# Nanobody substitutions at a helical site on dihydrofolate reductase

A helical isoleucine of *Paenibacillus* dihydrofolate reductase sits at the centre of the site, with the starting nanobody's CDR2 gathered around it. All structures and binding outcomes here are computed, and none comes from an experiment.

Target: MKIALIAAIGKNGELGLNGDLPWKIPEDLKYFRTMTEGNVLVMGRKTFESIKKPLRNRTVIVVTTKQNYDIEIPGYQVMNTIGEVMEYCYKNNVSNLYVAGGGEMYKNFLAIADLMYLTRVDAEFEADTYFPIGEIEGGRLWRSVTTLPQTDLNSEYTYRFEVYER

Starting nanobody: EVQLVESGGGTVQPGGSLRLSCEVSGTIFNIYAMGWDRQAPGKQRELVATILSDGFIKYADSVKGRFAISRDKDKNTVYLEMNNLKPEDTAVYYCDVGADDSRLKNFYYSWGQGTQVTVSS

Here is the predicted structure of the unmutated complex.
């Protein structure tokens, strides 16, 4: 099984402010959908609660420490620990687990992740949540293997897609 | 500052055992992971064992069933019990920690200077 972090981040690792993304990039939303459809996706409770519409055509695991937290959405499951997520994935022969945030979820999975799919937005934003970006450049283990440029000429932002492996 | 102090390395014969320990101190809090990496001469650094804050453990396939990682949360200490050691286990072993730093607003991943493990007949 491969464990992949998937995130869009600003120049300094900015993830969000008050539960909202600091940008709107339709091409990044399409990339996220393409990468995660047909796979298992894990996210934290706050990230789940910030989503306007349920994600389709994938299994979504929401991790929370809250007891008796229920989600009545087809394809969604609630778990309390990373160990429970991993047990589910092993029992179900999951090939790819995608970690969609927020910041706490990225920190929790970073130590066991195999891949990072990062959309690098080349701008600075006000944020209260950050991706652990120091591991990208100072990490002894992470290697950039792919960089794809943006193709959306109408985007307000300059961005690129990067893939890291170890 | 964060300090990682590794101990327990040395030279043993094939089939031998060693116990590595690593004490973590400094301005860190909210430890997310502790673990061990290694680097053999001329090879890339690789993960050996990781223990997450919820107790989940991941091993490299090459050491599974021979090595055991454990953690003492009260002392911020991680251990690696290495059994049935083989010549291919010869490497510098690095302790690592992933945690929040009280002086930084972000996650901080740090590692020690390493301890040599040599398995030779």
């Amino acid at each position: 099984m491969k464990i992949a972090l998937i995130a869009a981040i600003g120049k300094n690792g900015e993830l969000g402010l008050n539960g909202d993304l600091p940008w709107k990039i339709p091409e990044d939303l399409k990339y996220f959908r393409t990468m995660t459809e047909g796979n298992v996706l894990v996210m934290g409770r706050k990230t789940f609660e910030s989503i306007k519409k349920p994600l389709r055509n994938r299994t979504v695991i929401v991790v929370t420490t809250k007891q008796n937290y229920d989600i009545e959405i087809p394809g969604y499951q609630v778990m309390n620990t990373i160990g429970e997520v991993m047990e589910y994935c092993y029992k179900n022969n999951v090939s790819n687990l995608y970690v969609a945030g927020g910041g706490e979820m990225y920190k929790n999975f970073l130590a066991i992740a195999d891949l990072m799919y990062l959309t690098r937005v080349d701008a600075e934003f006000e944020a209260d949540t950050y991706f652990p970006i120091g591991e990208i450049e100072g990490g002894r283990l992470w290697r950039s293997v792919t960089t794809l440029p943006q193709t959306d000429l109408n985007s307000e932002y300059t961005y690129r897609f990067e893939v890291y492996e170890r | 500052e964060v300090q990682l102090v590794e101990s327990g390395g040395g030279t043993v014969q094939p089939g031998g055992s060693l116990r590595l320990s690593c004490e973590v101190s400094g301005t860190i809090f909210n430890i997310y992971a502790m673990g061990w990496d290694r680097q053999a001469p001329g090879k890339q650094r690789e993960l050996v064992a990781t223990i997450l804050s919820d107790g989940f453990i991941k091993y490299a396939d090459s050491v599974k069933g021979r090595f055991a990682i454990s953690r003492d949360k009260d002392k911020n200490t991680v251990y690696l019990e290495m059994n049935n050691l083989k010549p291919e286990d010869t490497a510098v072993y690095y302790c690592d920690v992933g945690a929040d730093d009280s002086r930084l607003k972000n996650f901080y991943y740090s590692w020690g200077q390493g301890t040599q493990v040599t398995v030779s007949s």

Numbering runs sequentially along each chain and follows no antibody scheme. Substituted residues belong to the binder, and the partners they contact belong to the target. Each variant is built on and compared with the running best, initially the starting nanobody.

## Y32H/F107Y/Y109F

In CDR1, Y32 hydrogen-bonds to E104 and lies against K107 and N108. In CDR3, F107 rests on K107, L110 and P132, and Y109 on E135. Predicted binding is essentially unchanged, so the starting design stays. H32 hydrogen-bonds to N108 instead, while the exchanged CDR3 rings keep their partners, suggesting that their hydroxyls matter little.

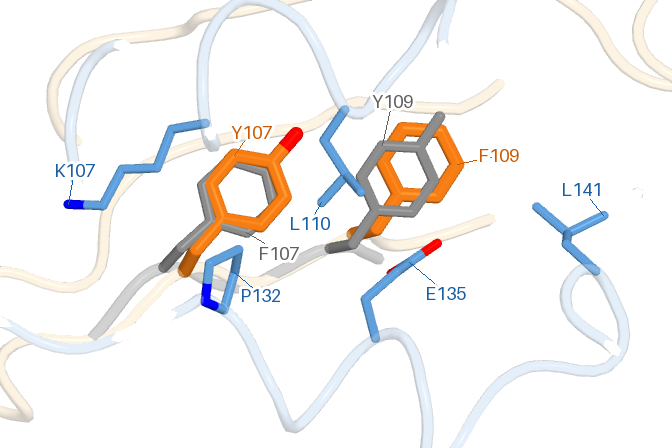
F107Y and Y109F near target K107, L110, P132 and E135, with old side chains gray, new ones orange and target residues blue. Here and below, any dashes link polar atoms that lie close in one sampled model; a bond that most other predictions lack is treated as absent in the text.

## T50F/K58Y/F107T

In CDR2, T50 touches A111 and I112, while K58 bonds to the I112 backbone and pairs with D114. F107 covers L110 and P132. The variant is a far poorer predicted binder. No reliable pose emerges; crowding near I112 and a lost salt bridge are plausible causes.

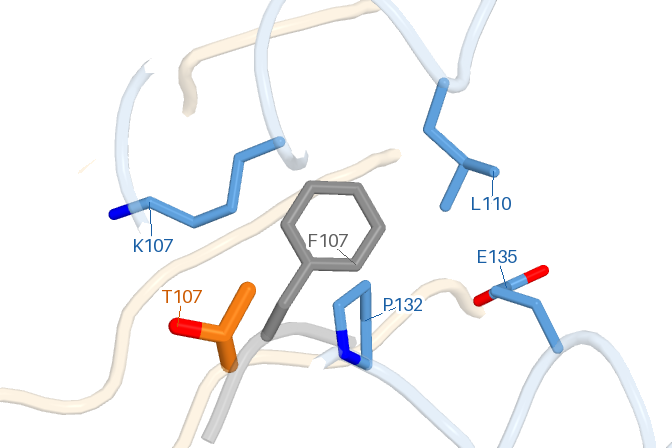
F107T beside target K107, L110, P132 and E135.

## T50F/L52Y

T50 and L52 both meet I112, with L52 also reaching I82. Computed binding goes down sharply. The binder cannot be placed with confidence, perhaps because two aromatic rings overfill the space around I112.

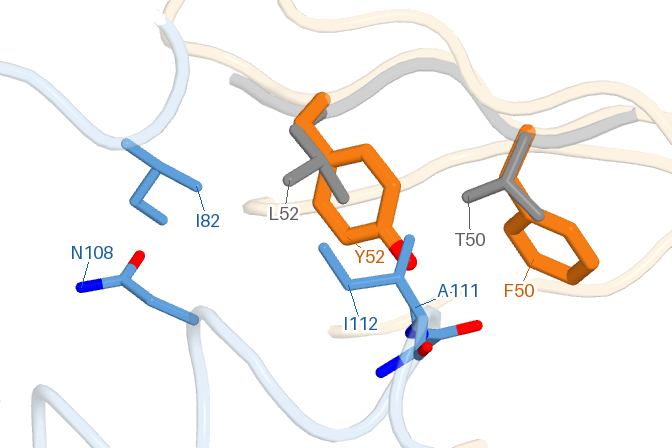
T50F and L52Y laid onto the earlier pose, near target I82, A111 and I112.

## Y32L/F56M

Y32 bonds to E104, and F56 in CDR2 spans G83, M86, Y90 and I112. Predicted binding is weaker. L32 retains only K107 and M56 only M86, while binder L52 and D54 lose contact with I82. Thinner coverage of this hydrophobic patch may explain the decline.

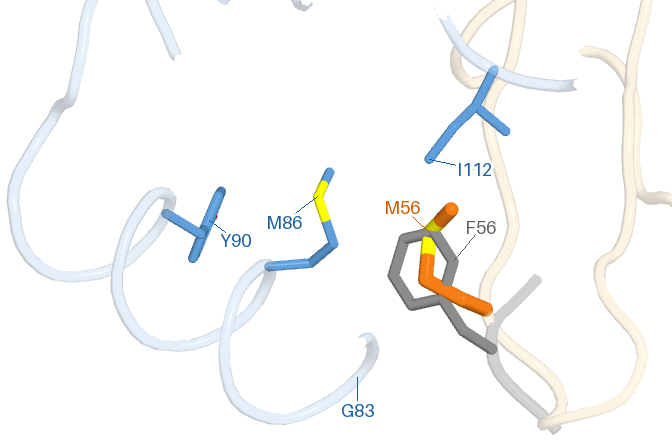
F56M beside target G83, M86, Y90 and I112.

## F107Y/Y109L

F107 lies across K107, L110 and P132, and Y109 against E135. The modelled interface deteriorates greatly. Y107 loses L110, while L109 still touches E135 and bonds to it through the backbone. Since F107Y was tolerated earlier, suspicion falls on the leucine, although these small contact changes hardly explain the drop.

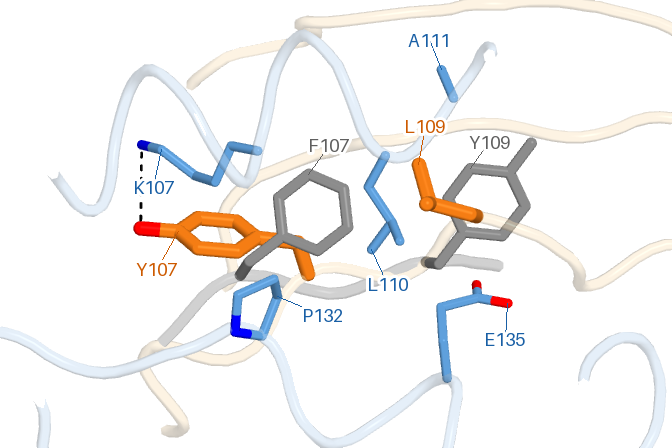
F107Y and Y109L near target K107, L110, P132 and E135.

## F56Q/K58R

F56 covers the M86 patch, and K58 engages I112 and D114. The pair is predicted to impair binding severely. No dependable pose results. Arginine preserves the charge, so polar glutamine on a hydrophobic surface seems the likelier problem, but neither is tested alone.

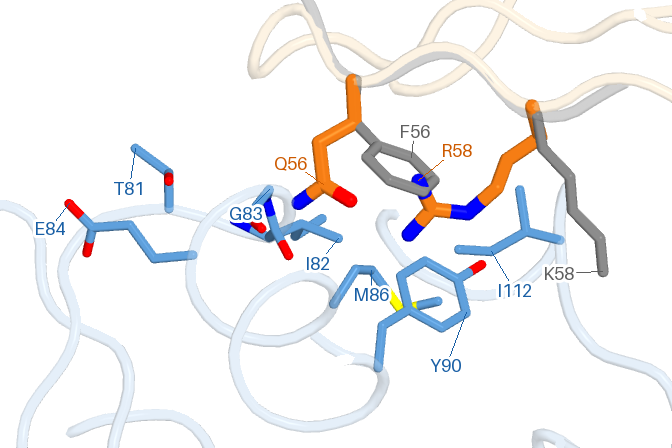
F56Q and K58R laid onto the earlier pose, near target M86, Y90 and I112.

## S53D/D54N/F56I

In CDR2, S53 grazes N108, D54 hydrogen-bonds to the backbone of I82 and G83, and F56 lies over M86. Computed binding holds about level, and the running best stays. D53 finds no lasting partner and N54 loses the backbone bonds, but I56 sits against I82, G83 and M86. This packing, with new framework contacts to target R140 and L141, may compensate.

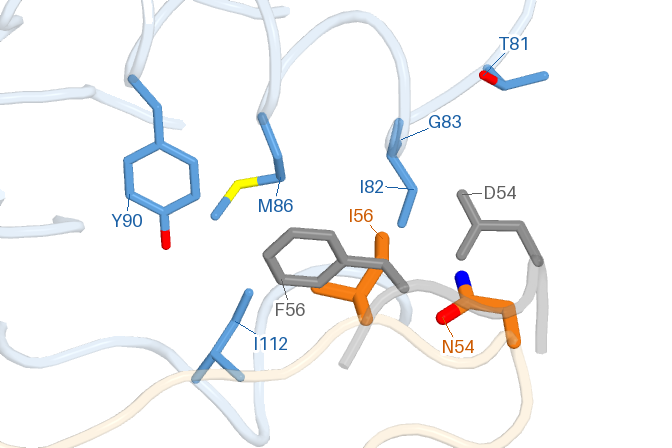
D54N and F56I near target I82, G83 and M86.

## K58N/F107M/Y109R

K58 pairs with D114, F107 rests on L110 and P132, and Y109 touches E135. Predicted binding is much weaker. The binder adopts another pose, with M107 on M86 and I112, and R109 taking over the I112 and D114 contacts. Losing the lysine may help unseat the original arrangement.

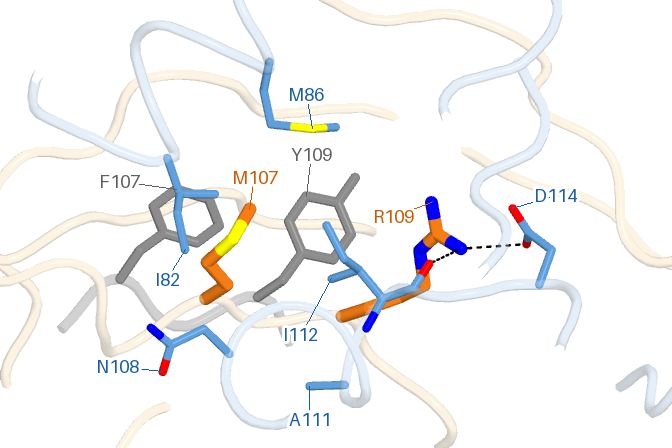
F107M and Y109R near target M86, I112 and D114, with the old binder laid onto the new pose.

## T50Y/D54I/Y109R

T50 meets A111 and I112, D54 bonds to the I82 and G83 backbone, and Y109 lies against E135. Computed binding falls steeply. The pose is unresolved, as with every aromatic tried at binder position 50, which suggests limited room there.

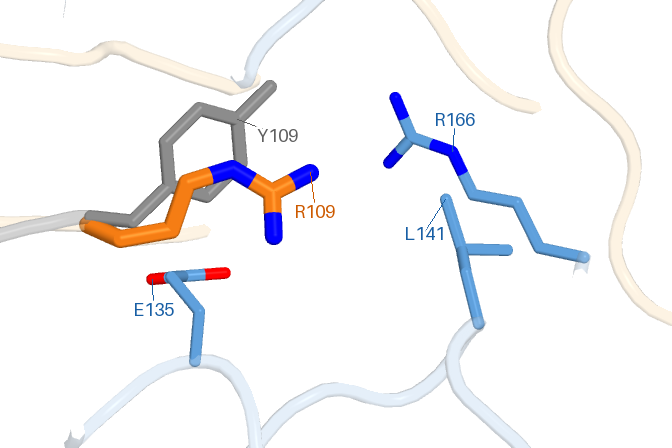
Y109R laid onto the earlier pose, near target E135, L141 and R166.

## Y32F/L52T

Y32 offers its hydroxyl to E104, and L52 bridges I82 and I112. This variant is a poorer predicted binder. F32 keeps only K107, T52 merely brushes I112, and binder D54 loses its bond to I82. Threonine is probably too short and polar to fill the gap, and the missing tyrosine hydroxyl may contribute.

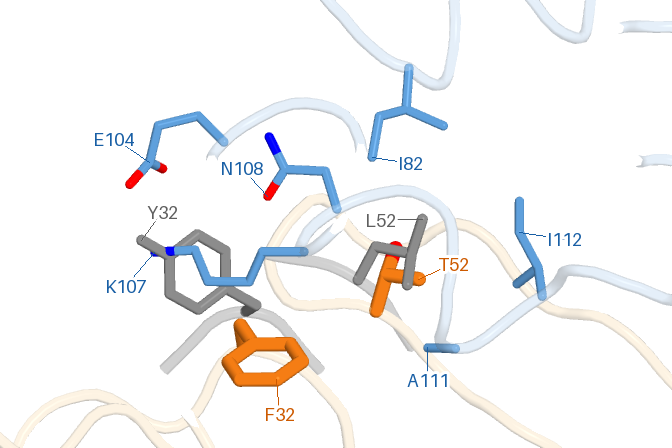
Y32F and L52T near target I82, E104, K107 and I112.

## Y32E/L52W

Y32 faces E104, while L52 fits against I82 and I112. The modelled interface deteriorates badly. Without a trustworthy pose, repulsion from E104 and crowding by tryptophan remain conjectures.

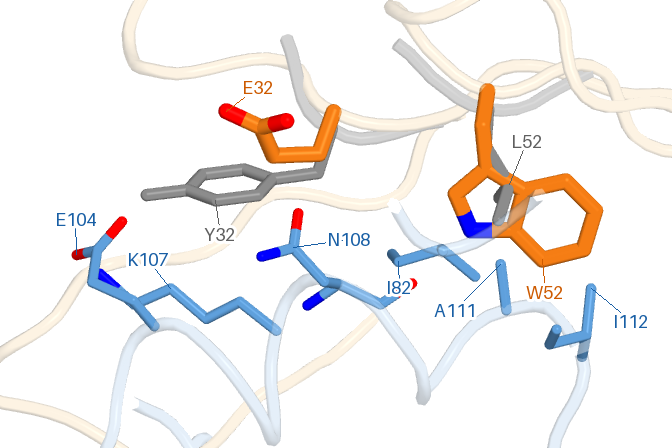
Y32E and L52W laid onto the earlier pose, near target I82, E104 and I112.

## D54R/F107P

D54 accepts backbone hydrogen bonds from I82 and G83, and F107 covers L110 and P132. Predicted binding is far weaker. No convincing placement is found. Arginine cannot accept those bonds, and proline may distort CDR3.

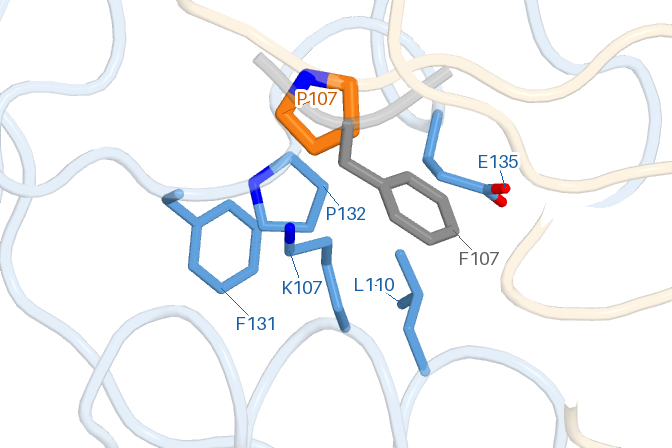
F107P beside target K107, L110, P132 and E135.

## Y32K/D54E/K58H

Y32 bonds to E104, D54 to the I82 and G83 backbone, and K58 to I112 and D114. The combination is predicted to impair binding greatly. K32 forms a salt bridge with E104, and E54 preserves the backbone bonds. However, H58 loses both polar links and binder L52 leaves I112, losses that probably outweigh the new ion pair.

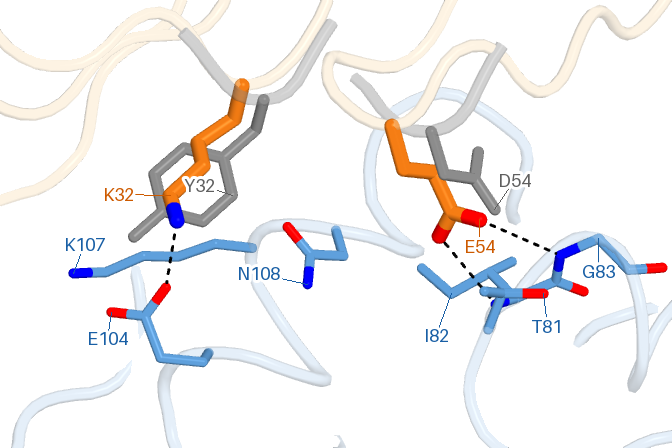
Y32K and D54E near target I82, G83, E104 and K107.

## N30R/D54E/Y109R

N30 in CDR1 has no stable partner, D54 bonds to the I82 and G83 backbone, and Y109 leans on E135. Predicted binding is stronger, and all three substitutions enter the running best. R30 forms a salt bridge with E104 and R109 with E135, while E54 keeps the backbone bonds and adds packing on T81 and I82. Matching the target's acids while keeping binder Y32 and K58 probably helps, though no substitution is isolated.

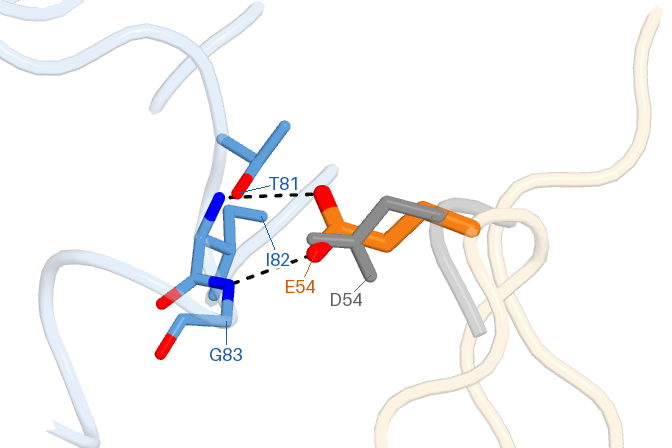
D54E beside target T81, I82 and G83.

## Y32L/F107R

Y32 bonds to E104, and F107 lies on K107, L110 and P132. The modelled interface is about as good as before, and neither substitution is kept. L32 touches only K107, and R107 has no lasting partner. Binder Y108 now reaches target K107 and L110, apparently standing in for the lost ring, and binder K105 meets target Y130.

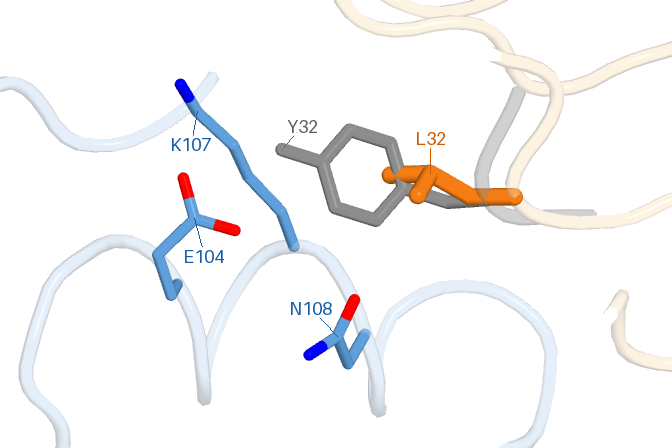
Y32L beside target E104, K107 and N108.

## E54T/F107N

E54 holds the I82 and G83 backbone, while F107 covers K107, L110 and P132. Computed binding drops heavily. T54 makes no persistent contact, N107 keeps P132 and bonds to E135, and binder Y32 shifts from E104 to E135. Weakening both loops together may let the binder slip.

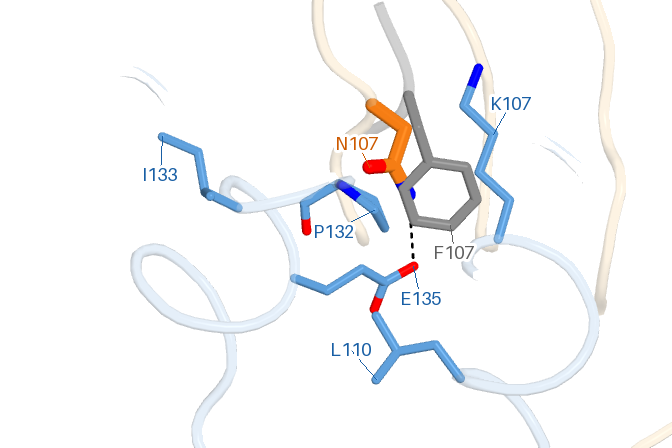
F107N beside target K107, L110, P132 and E135.

## G98L/Y108F

Neither G98 nor Y108, both in CDR3, contacts the target consistently. The variant is a better predicted binder and becomes the running best. L98 settles against L110 and A111, whereas F108 remains unengaged. Filling hydrophobic space left open by glycine is the likely reason, although an indirect effect of F108 cannot be excluded.

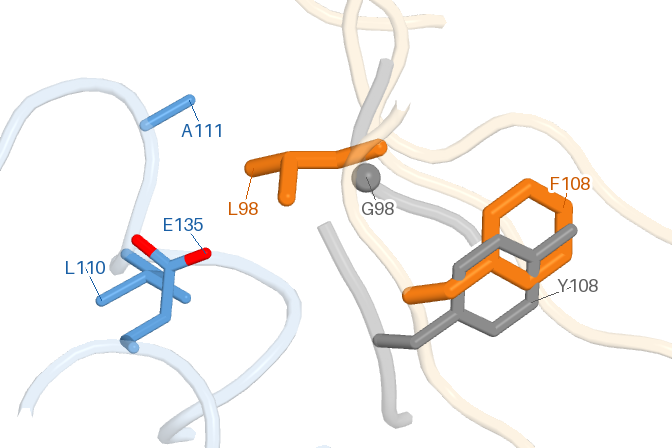
G98L and Y108F near target L110, A111 and E135.

## L52I/E54I/R109M

L52 spans I82 and I112, E54 bonds to the I82 and G83 backbone, and R109 pairs with E135. Predicted binding is much weaker. I52 keeps only I112, I54 touches I82 without hydrogen bonding, and M109 holds E135 only through the backbone. Hydrophobic side chains seem unable to replace these polar links.

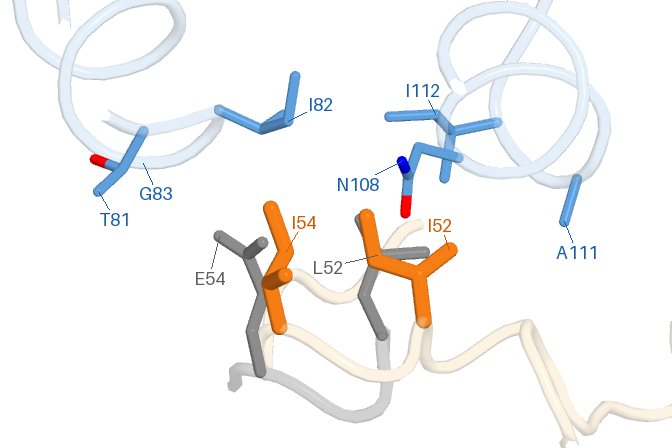
L52I and E54I near target I82, G83 and I112.

## What the target wants

The best design carries N30R/D54E/G98L/Y108F/Y109R. It is a far better predicted binder than the start, with a confidently modelled interface.

Final nanobody: EVQLVESGGGTVQPGGSLRLSCEVSGTIFRIYAMGWDRQAPGKQRELVATILSEGFIKYADSVKGRFAISRDKDKNTVYLEMNNLKPEDTAVYYCDVLADDSRLKNFFRSWGQGTQVTVSS

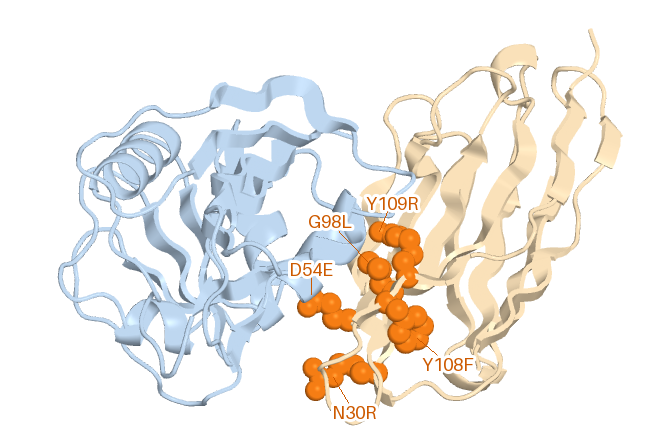
The final complex, with the target pale blue, the binder pale orange and side chains that differ from the start as orange spheres.

The predictions favor a closely fitted hydrophobic centre over target I82, M86, L110, A111 and I112. On the binder, this means a small residue at 50, leucine at 52 and 98, and phenylalanine at 56, where isoleucine is tolerated in one combination. An aromatic at 107 suits target L110 and P132, although a neighbouring ring may substitute.

Around that centre, they favor complementary polar groups: binder R30 for target E104, K58 for D114, R109 for E135, and E54 for the I82 and G83 backbone. Binder D100 pairs with target K107 in both the starting and final designs. Y32 bonds to target E104 but is sometimes replaceable.

The models disfavor aromatics at binder positions 50 and 52, replacement of K58, a charge at 32, and leucine or methionine at 109. Because every variant combines substitutions, these preferences remain inferences.